Designing a nanobody against a DUF4189 protein

The target is a DUF4189 domain-containing protein from Alphaproteobacteria.

Target sequence: MLRILQTAIVSMALLAGTAMAQSAPQYWVTYAHDTKTGAWGLGWGKTDRQATINDALSRCAKPGCKSGDVTLARCIAAAQGTQGGPWFAAGNDANTAQGHAMRFCRNGGAGSTCEVQAVRCGG

Starting nanobody, numbered sequentially like the target: QLQLVESGGGLVQAGGSLRLSCTASGSYSLMGWFRQGPGKEREFVAVIVWSTGSTYYVDSVKGRFTISRDNAKNTLYLQMNSLKSEDTAVYYCAAGRDPRFFFFRYWGKGTRVTVSS

Predicted complex (target, then binder):
């Protein structure tokens, strides 16, 4: 059984630039948001798309919660300031996700008041 | 079905300029450029929020690269000036449909840019 054997290819980078990177599990990330109450929640770290959506909705926990776009990524982050938002970003690692979420927040009108509210990663 | 088609890549000498284009077949809230250099991970270059025209760039290209759009042609551009050998990469057009979510569901096949010294 070769669930782990993906690692056996790691030493066999055949030629410079060959992307023999480990095939990562396909984790989903999403968010849910209720624009009336401001509630939000994240879904992450599952290989089932619908289960990830359900996690985000459950964590948002309001009748008006709606899921946003659902995508394959390892990490998701949320940022928010004193107005506008929340703003979300996906990334291959926590720093990338939160950096993009913060940049998105600042460009969305909250400026220097933006702070990372959550970063979640699978795997 | 191809949703994003890049063009404009090529060989250019350091200090030169190149303009990349990406024609989209759908409607998107975010469009941007990523690149993957030899032996490197794919990295963010620039993004435009389609409705507002708001842009931001990775620090290494600020002042040299300009992202822009033509709404009538549904086309995204990347004007690359003062090119350096470090800019050598396959450049990918990318797009997303959720204005609250910095994530790009749609990707082109890429166009190669080689900057020779």
């Amino acid at each position: 059984m070769l669930r782990i054997l993906q690692t056996a290819i790691v030493s066999m980078a055949l030629l410079a630039g060959t992307a023999m990177a480990q095939s990562a599990p396909q984790y989903w990330v999403t968010y849910a948001h209720d624009t009336k109450t401001g509630a939000w929640g994240l879904g992450w770290g599952k290989t089932d798309r619908q289960a990830t959506i359900n996690d985000a909705l459950s964590r948002c926990a309001k009748p008006g919660c709606k899921s946003g776009d659902v995508t394959l990524a390892r990490c998701i982050a949320a940022a928010q300031g004193t107005q506008g938002g929340p703003w979300f970003a996906a990334g291959n690692d926590a720093n990338t996700a939160q950096g993009h979420a913060m940049r998105f927040c600042r460009n969305g009108g909250a400026g220097s008041t933006c702070e990372v509210q959550a970063v979640r990663c699978g795997g | 079905q191809l949703q994003l088609v890049e063009s404009g890549g090529g060989l250019v000498q350091a200090g030169g300029s190149l303009r990349l284009s990406c024609t989209a077949s759908g409607s998107y809230s975010l469009m941007g450029w990523f690149r993957q250099g030899p032996g490197k991970e794919r990295e963010f270059v620039a993004v435009i929020v389609w409705s507002t025209g708001s842009t931001y760039y990775v620090d290494s290209v600020k002042g040299r690269f300009t992202i822009s759009r033509d709404n009538a042609k549904n086309t995204l551009y990347l004007q690359m000036n003062s090119l350096k050998s470090e800019d050598t990469a396959v450049y990918y057009c990318a797009a997303g449909r959720d204005p609250r979510f910095f994530f790009f569901r749609y990707w082109g096949k890429g166009t190669r840019v080689t900057v020779s010294s």

Every structure described here, and every gain, loss or lack of change in binding, is estimated by computation rather than measured.

What do the binder mutations L30F and Y56K do?

Result: Predicted affinity decreases. Binder position 30 touches target F104 either way. Binder Y56 hydrogen-bonds to target H100 and lies against R103 and N107, whereas lysine keeps only the R103 contact. That brings positive charges together, a plausible penalty, and the binder shifts on the target. The starting design remains the parent sequence, the best so far and the basis for further mutations.

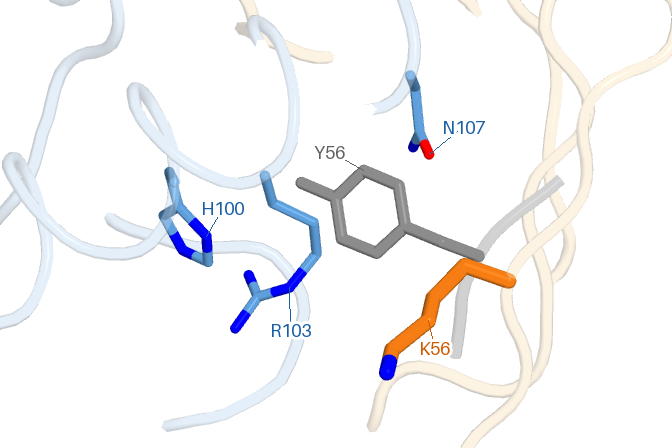
Y56K is shown near target H100, R103 and N107, with the old side chain gray, the new one orange and target residues blue. Dashes in these pictures mark polar contacts in a single prediction; the discussion ignores those that don't recur across predictions.

How do P99L and R105Y fare?

Result: The variant ranks far lower. Binder position 99 only grazes the target in either form. Tyrosine at 105 preserves a hydrogen bond to the backbone of target V70 but cannot keep arginine's salt bridge with D69. Binder R97 now pairs with target D69, yet binder D98 also lies close to that acid, so the rearranged charges may be less favorable.

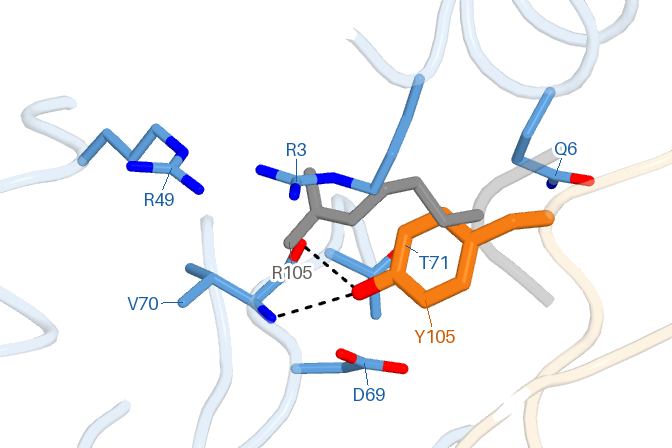
R105Y is shown with target D69, V70 and T71.

What happens with F101D and F103S?

Result: Predicted binding is much weaker. Binder F101 nestles among target Y31, D69, T71, I76, F88, A89 and A90, while binder F103 touches target T71. The variant cannot be placed reliably, so its contacts are unknown. Small polar side chains probably cover this largely nonpolar patch poorly, and aspartate could repel target D69.

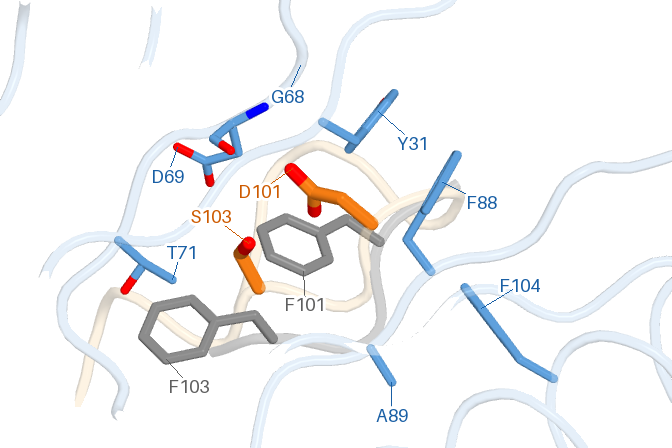
F101D and F103S are laid onto the earlier design's pose, near target Y31, D69, T71 and F88.

Where do Y56N and F101W leave the design?

Result: It comes out behind in the prediction. Tryptophan keeps the neighbors of binder F101 and adds a hydrogen bond to the backbone of target D69. The shorter binder N56 loses the hydrogen bond to target H100, which also loses contact with binder F44. Those losses may explain the decline, though a cost from the larger ring cannot be excluded.

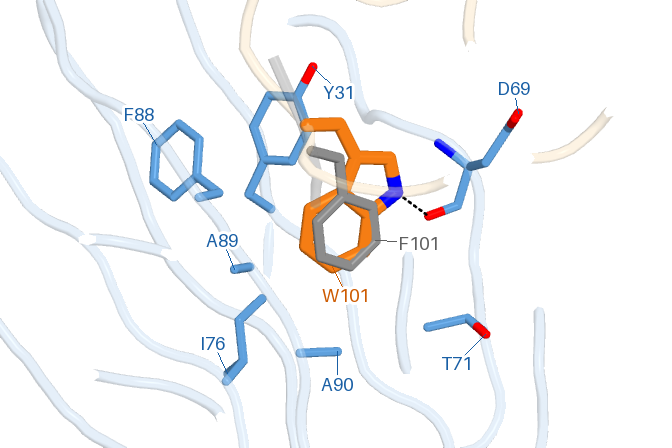
F101W is shown among target Y31, D69, T71, I76 and F88.

What follows from R100N and R105S?

Result: Predicted affinity decreases sharply. In the parent sequence, R100 rests against target H33 and hydrogen-bonds to the backbone of G85 and P86, while binder R105 pairs with target D69. No dependable arrangement emerges for the variant; its shorter, neutral side chains presumably cannot replace those interactions.

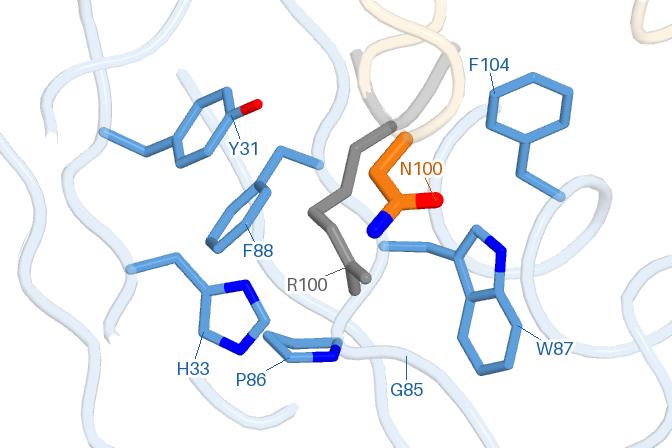
R100N is shown near target H33, G85, P86 and F88.

And if the same positions receive R100F and R105K?

Result: The pair is predicted to be tolerated, with no clear gain, so the parent sequence stays. Binder F100 gives up arginine's side-chain hydrogen bonds but lies against target H33 and T35 and keeps the backbone pairing with F88. Binder K105 scarcely reaches target D69. The ring's packing may offset the lost polar contacts.

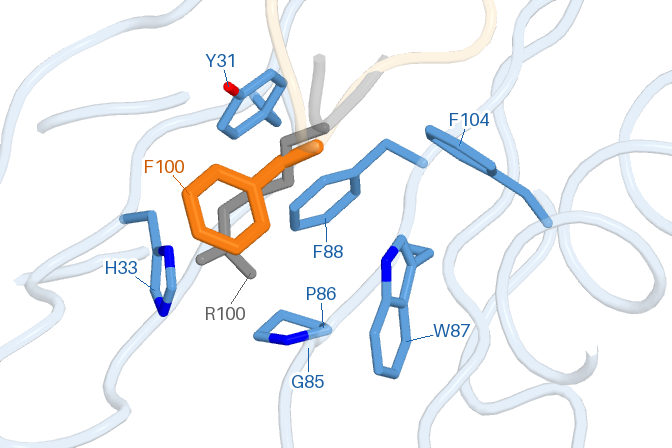
R100F is shown near target Y31, H33 and F88.

What is the effect of V49K with F103L?

Result: Predicted affinity is about unchanged, and neither mutation is kept. Binder K49 contacts target F104 and hydrogen-bonds to its backbone, where valine hardly reached. Binder L103 retains target T71 and adds D69. Other hydrogen bonds appear, but the backbone bond from binder F102 to target A90 disappears, so gains and losses may cancel.

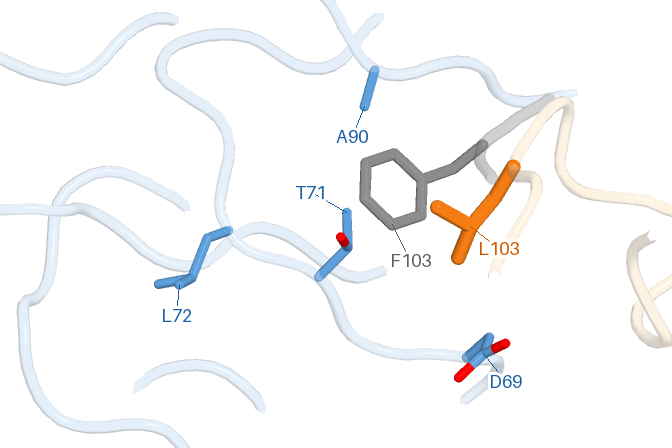
F103L is shown beside target D69, T71, L72 and A90.

How does the design respond to D98L and F101L?

Result: These mutations are predicted to be severely damaging. Leucine lacks the polar group with which binder D98 hydrogen-bonds to target Y31, and it offers less surface than the ring of binder F101. Either loss could matter, and the modelled complex is too uncertain to show what replaces them.

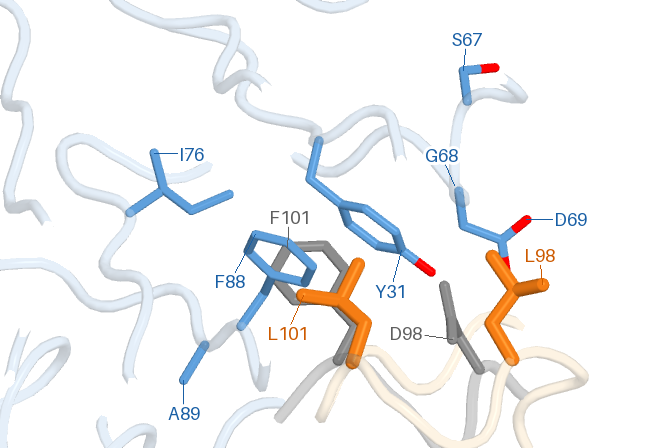
D98L and F101L are shown with target Y31, D69, I76 and F88.

What about V49I together with G96S?

Result: Predicted affinity increases, and both mutations enter the parent sequence. With one more carbon than valine, binder I49 settles against F104 and N107 on the target's helix, and binder R100 gains a hydrogen bond to target H33. Closer packing is a likely contributor. Binder position 96 has no lasting target contact before or after, although serine could influence the loop's shape.

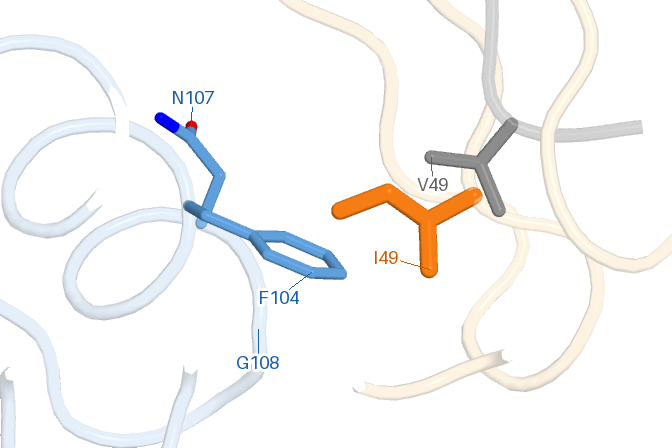
V49I is shown beside target F104, N107 and G108.

How do M31I and R100H compare with this parent sequence?

Result: The variant ranks higher, and both mutations are carried forward. The binder's new H100 trades arginine's contacts with target H33 for packing against Y31, G85 and F88, while keeping hydrogen bonds to the backbone of P86 and F88. A compact polar ring may suit these aromatic neighbors and backbone groups. Binder position 31 makes no steady target contact, but could contribute indirectly.

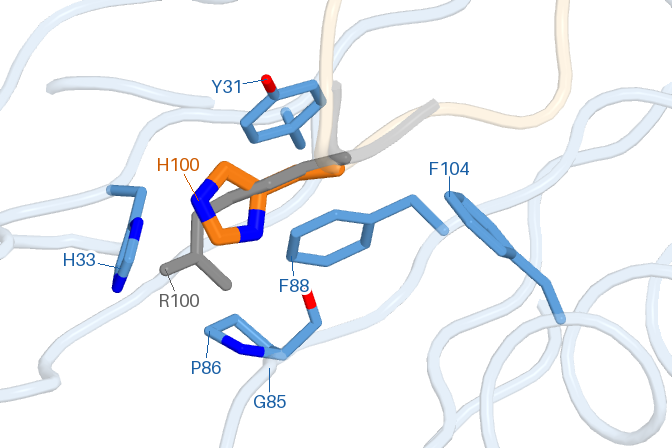
R100H is shown among target Y31, H33, G85, P86 and F88.

What do S54G and R105K bring?

Result: Predicted binding is stronger, and this becomes the parent sequence. Binder G54 largely gives up serine's contact with target N107. Binder K105 keeps the salt bridge to target D69 but loses the hydrogen bond to the V70 backbone. The contacts do not explain the improvement.

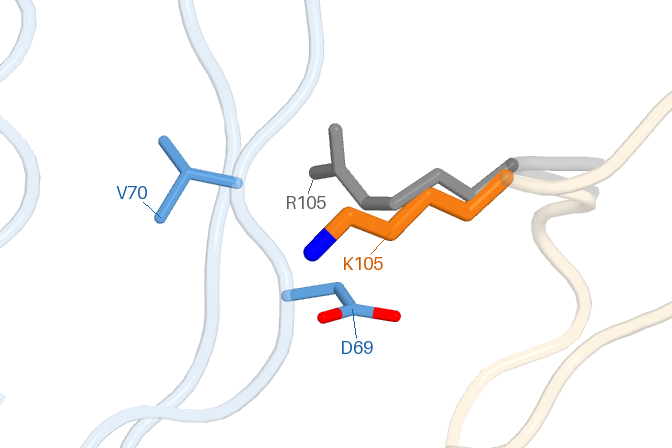
R105K is shown with target D69 and V70.

What happens when the binder takes T52E and H100N?

Result: It comes out far behind in the prediction. Binder T52 hydrogen-bonds to the backbone of target N107 and touches G108, whereas glutamate finds no stable partner. Binder N100 keeps histidine's hydrogen bonds but loses its packing against target Y31 and F88. Hydrogen bonds alone may be insufficient there, although either mutation could account for the drop.

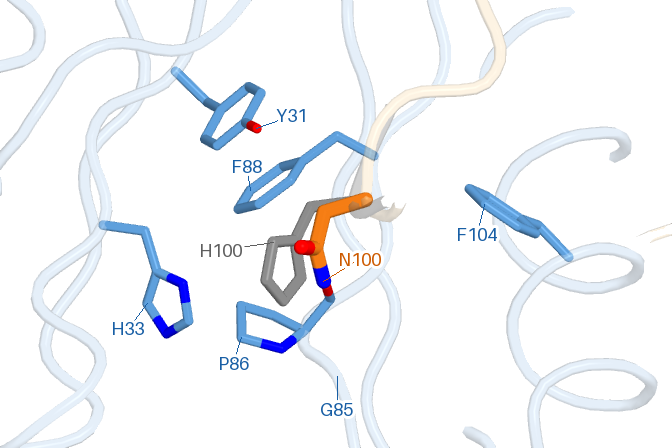
Binder H100N is shown near target Y31, P86 and F88.

How does the binder fare with H100R and F102W?

Result: Predicted affinity decreases greatly. Arginine regains its contacts with target H33. Tryptophan, like binder F102, lies against target A89, H100 and F104, and it adds a backbone bond to A90. Elsewhere, however, binder F44 leaves target H100, and binder K105 loses its salt bridge to target D69. The bulkier pair may disturb the wider fit despite its local gains.

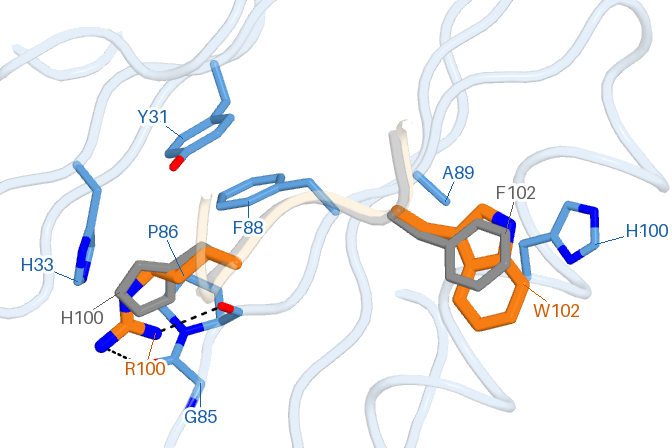
Binder H100R and F102W are shown with target Y31, H33, F88, A89 and H100.

What comes of D98W and F102I?

Result: The design ranks much lower, and no trustworthy binding arrangement is found. Tryptophan puts a large ring where binder D98 hydrogen-bonds to target Y31 and the D69 backbone. Isoleucine removes the binder ring lying between the target's strand at A89 and its helix at H100 and F104. Either could spoil the fit.

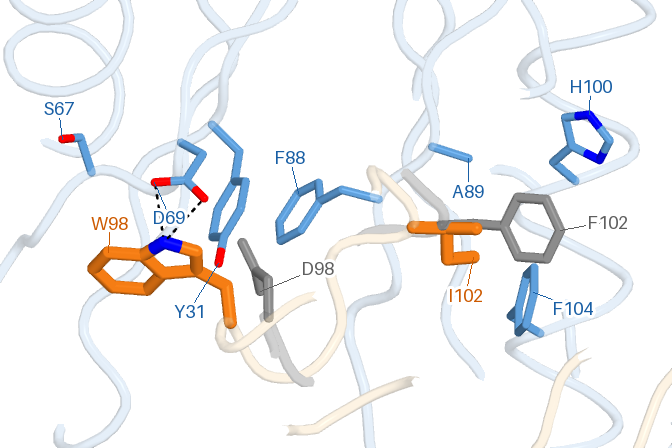
D98W and F102I are shown with target Y31, D69, A89, H100 and F104.

Where does the combination of L30G and F102H rank?

Result: It falls far behind in the prediction. Binder L30 and F102 both touch target F104. Glycine removes one side chain and histidine makes the other more polar, probably weakening this hydrophobic cluster. The variant's placement is too doubtful to assign new contacts.

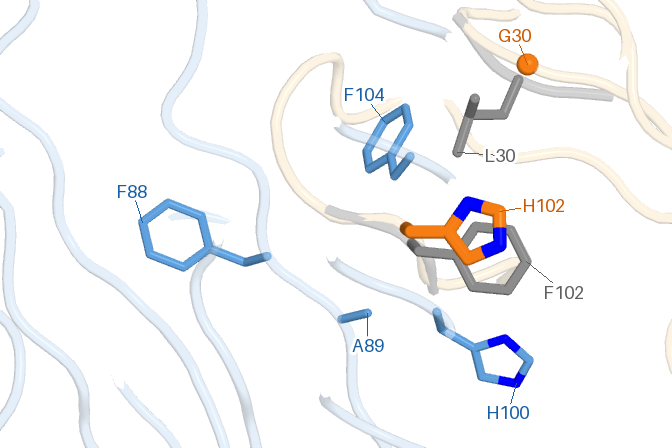
L30G and F102H are shown near target F88, A89, H100 and F104.

What if the binder carries W50S and H100F?

Result: Predicted binding is about as strong as before, and the parent sequence is retained. Neither residue at binder position 50 holds a target contact. Binder F100 loses the hydrogen bond to target P86 but keeps Y31 and F88 and reaches H33 and T35. Broader packing may again compensate for lost hydrogen bonding.

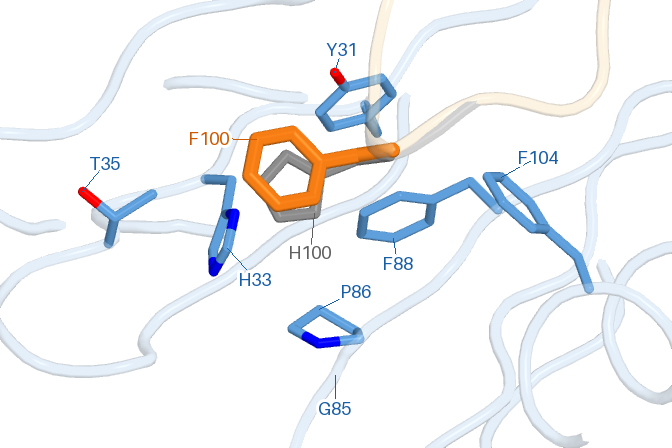
Binder H100F is shown among target Y31, H33, T35 and F88.

How do F102L and F103T affect the prediction?

Result: Predicted affinity decreases. Binder L102 keeps phenylalanine's target partners, while binder T103 holds target T71 but loses D69. Smaller side chains can touch the same neighbors while covering less surface, which may be the cost here, though the two mutations cannot be separated.

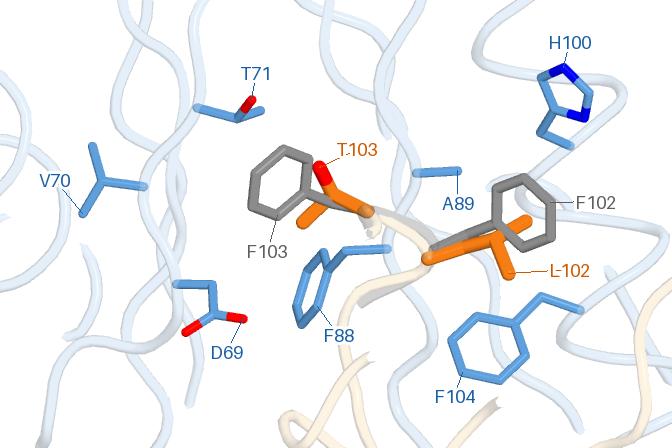
F102L and F103T are shown with target D69, T71, A89, H100 and F104.

What do S29A and L30Q do?

Result: They are predicted to be tolerated, ranking about level with the parent sequence, and are not adopted. Binder position 29 has no persistent target contact in either form. Binder Q30 rests on target F104 as leucine does, suggesting that this contact need not be strictly hydrophobic.

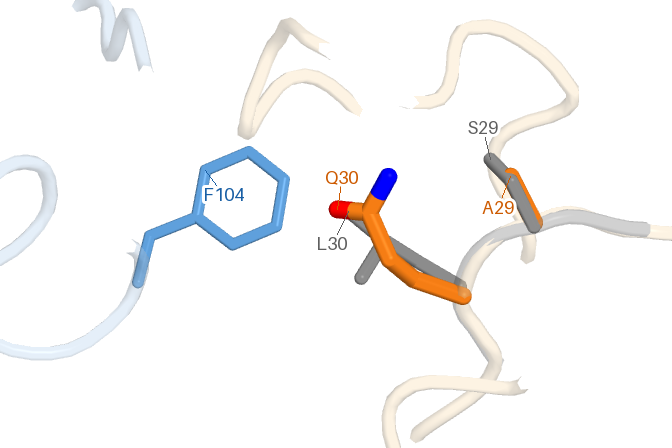
S29A and L30Q are shown with target F104.

The best design overall carries M31I, V49I, S54G, G96S, R100H and R105K, and its predicted binding is much stronger than that of the starting nanobody. Its interface is modelled with confidence, but the mutations arrive in pairs, so none earns individual credit.

Final sequence: QLQLVESGGGLVQAGGSLRLSCTASGSYSLIGWFRQGPGKEREFVAVIIWSTGGTYYVDSVKGRFTISRDNAKNTLYLQMNSLKSEDTAVYYCAASRDPHFFFFKYWGKGTRVTVSS

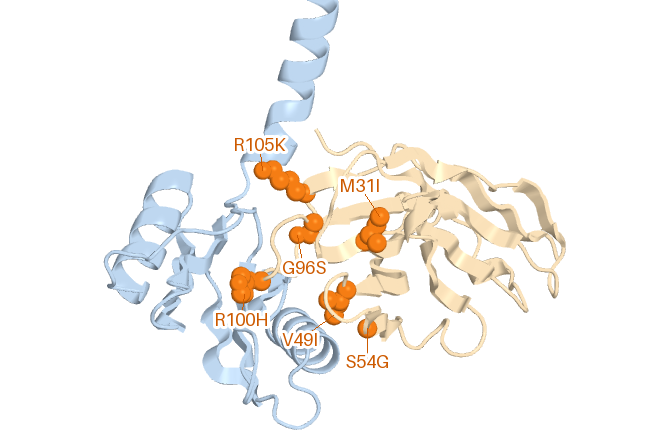
The whole final complex is shown with the target pale blue, the binder pale orange and the side chains that differ from the start as orange spheres.

What, then, does this target want from a binder? The predictions favor a loop whose backbone pairs with the target strand at F88 through binder positions 100 and 102. They favor phenylalanine at binder 101, covering the patch around target Y31, I76 and F88, and at binder 102, reaching across to the target's helix. Binder 100 does well with a ring, either histidine or phenylalanine, and binder 103 with phenylalanine or leucine.

Around that core, the predictions favor binder D98 for hydrogen bonding to target Y31, and a positive charge at binder 105 facing target D69. Along the helix, binder I49 packs against target F104 and N107, binder T52 bonds to the backbone of target N107, and binder Y56 and F44 engage target H100. Binder 30 accepts leucine or glutamine against target F104.

With the caution that all the evidence comes from paired mutations, the predictions argue against shrinking, enlarging or adding polarity to binder F101 and F102, and against asparagine at binder 100. They also disfavor, on the binder, a hydrophobic residue at 98, an uncharged one at 105, glutamate at 52, and losing the tyrosine at 56, including to a lysine that faces target R103.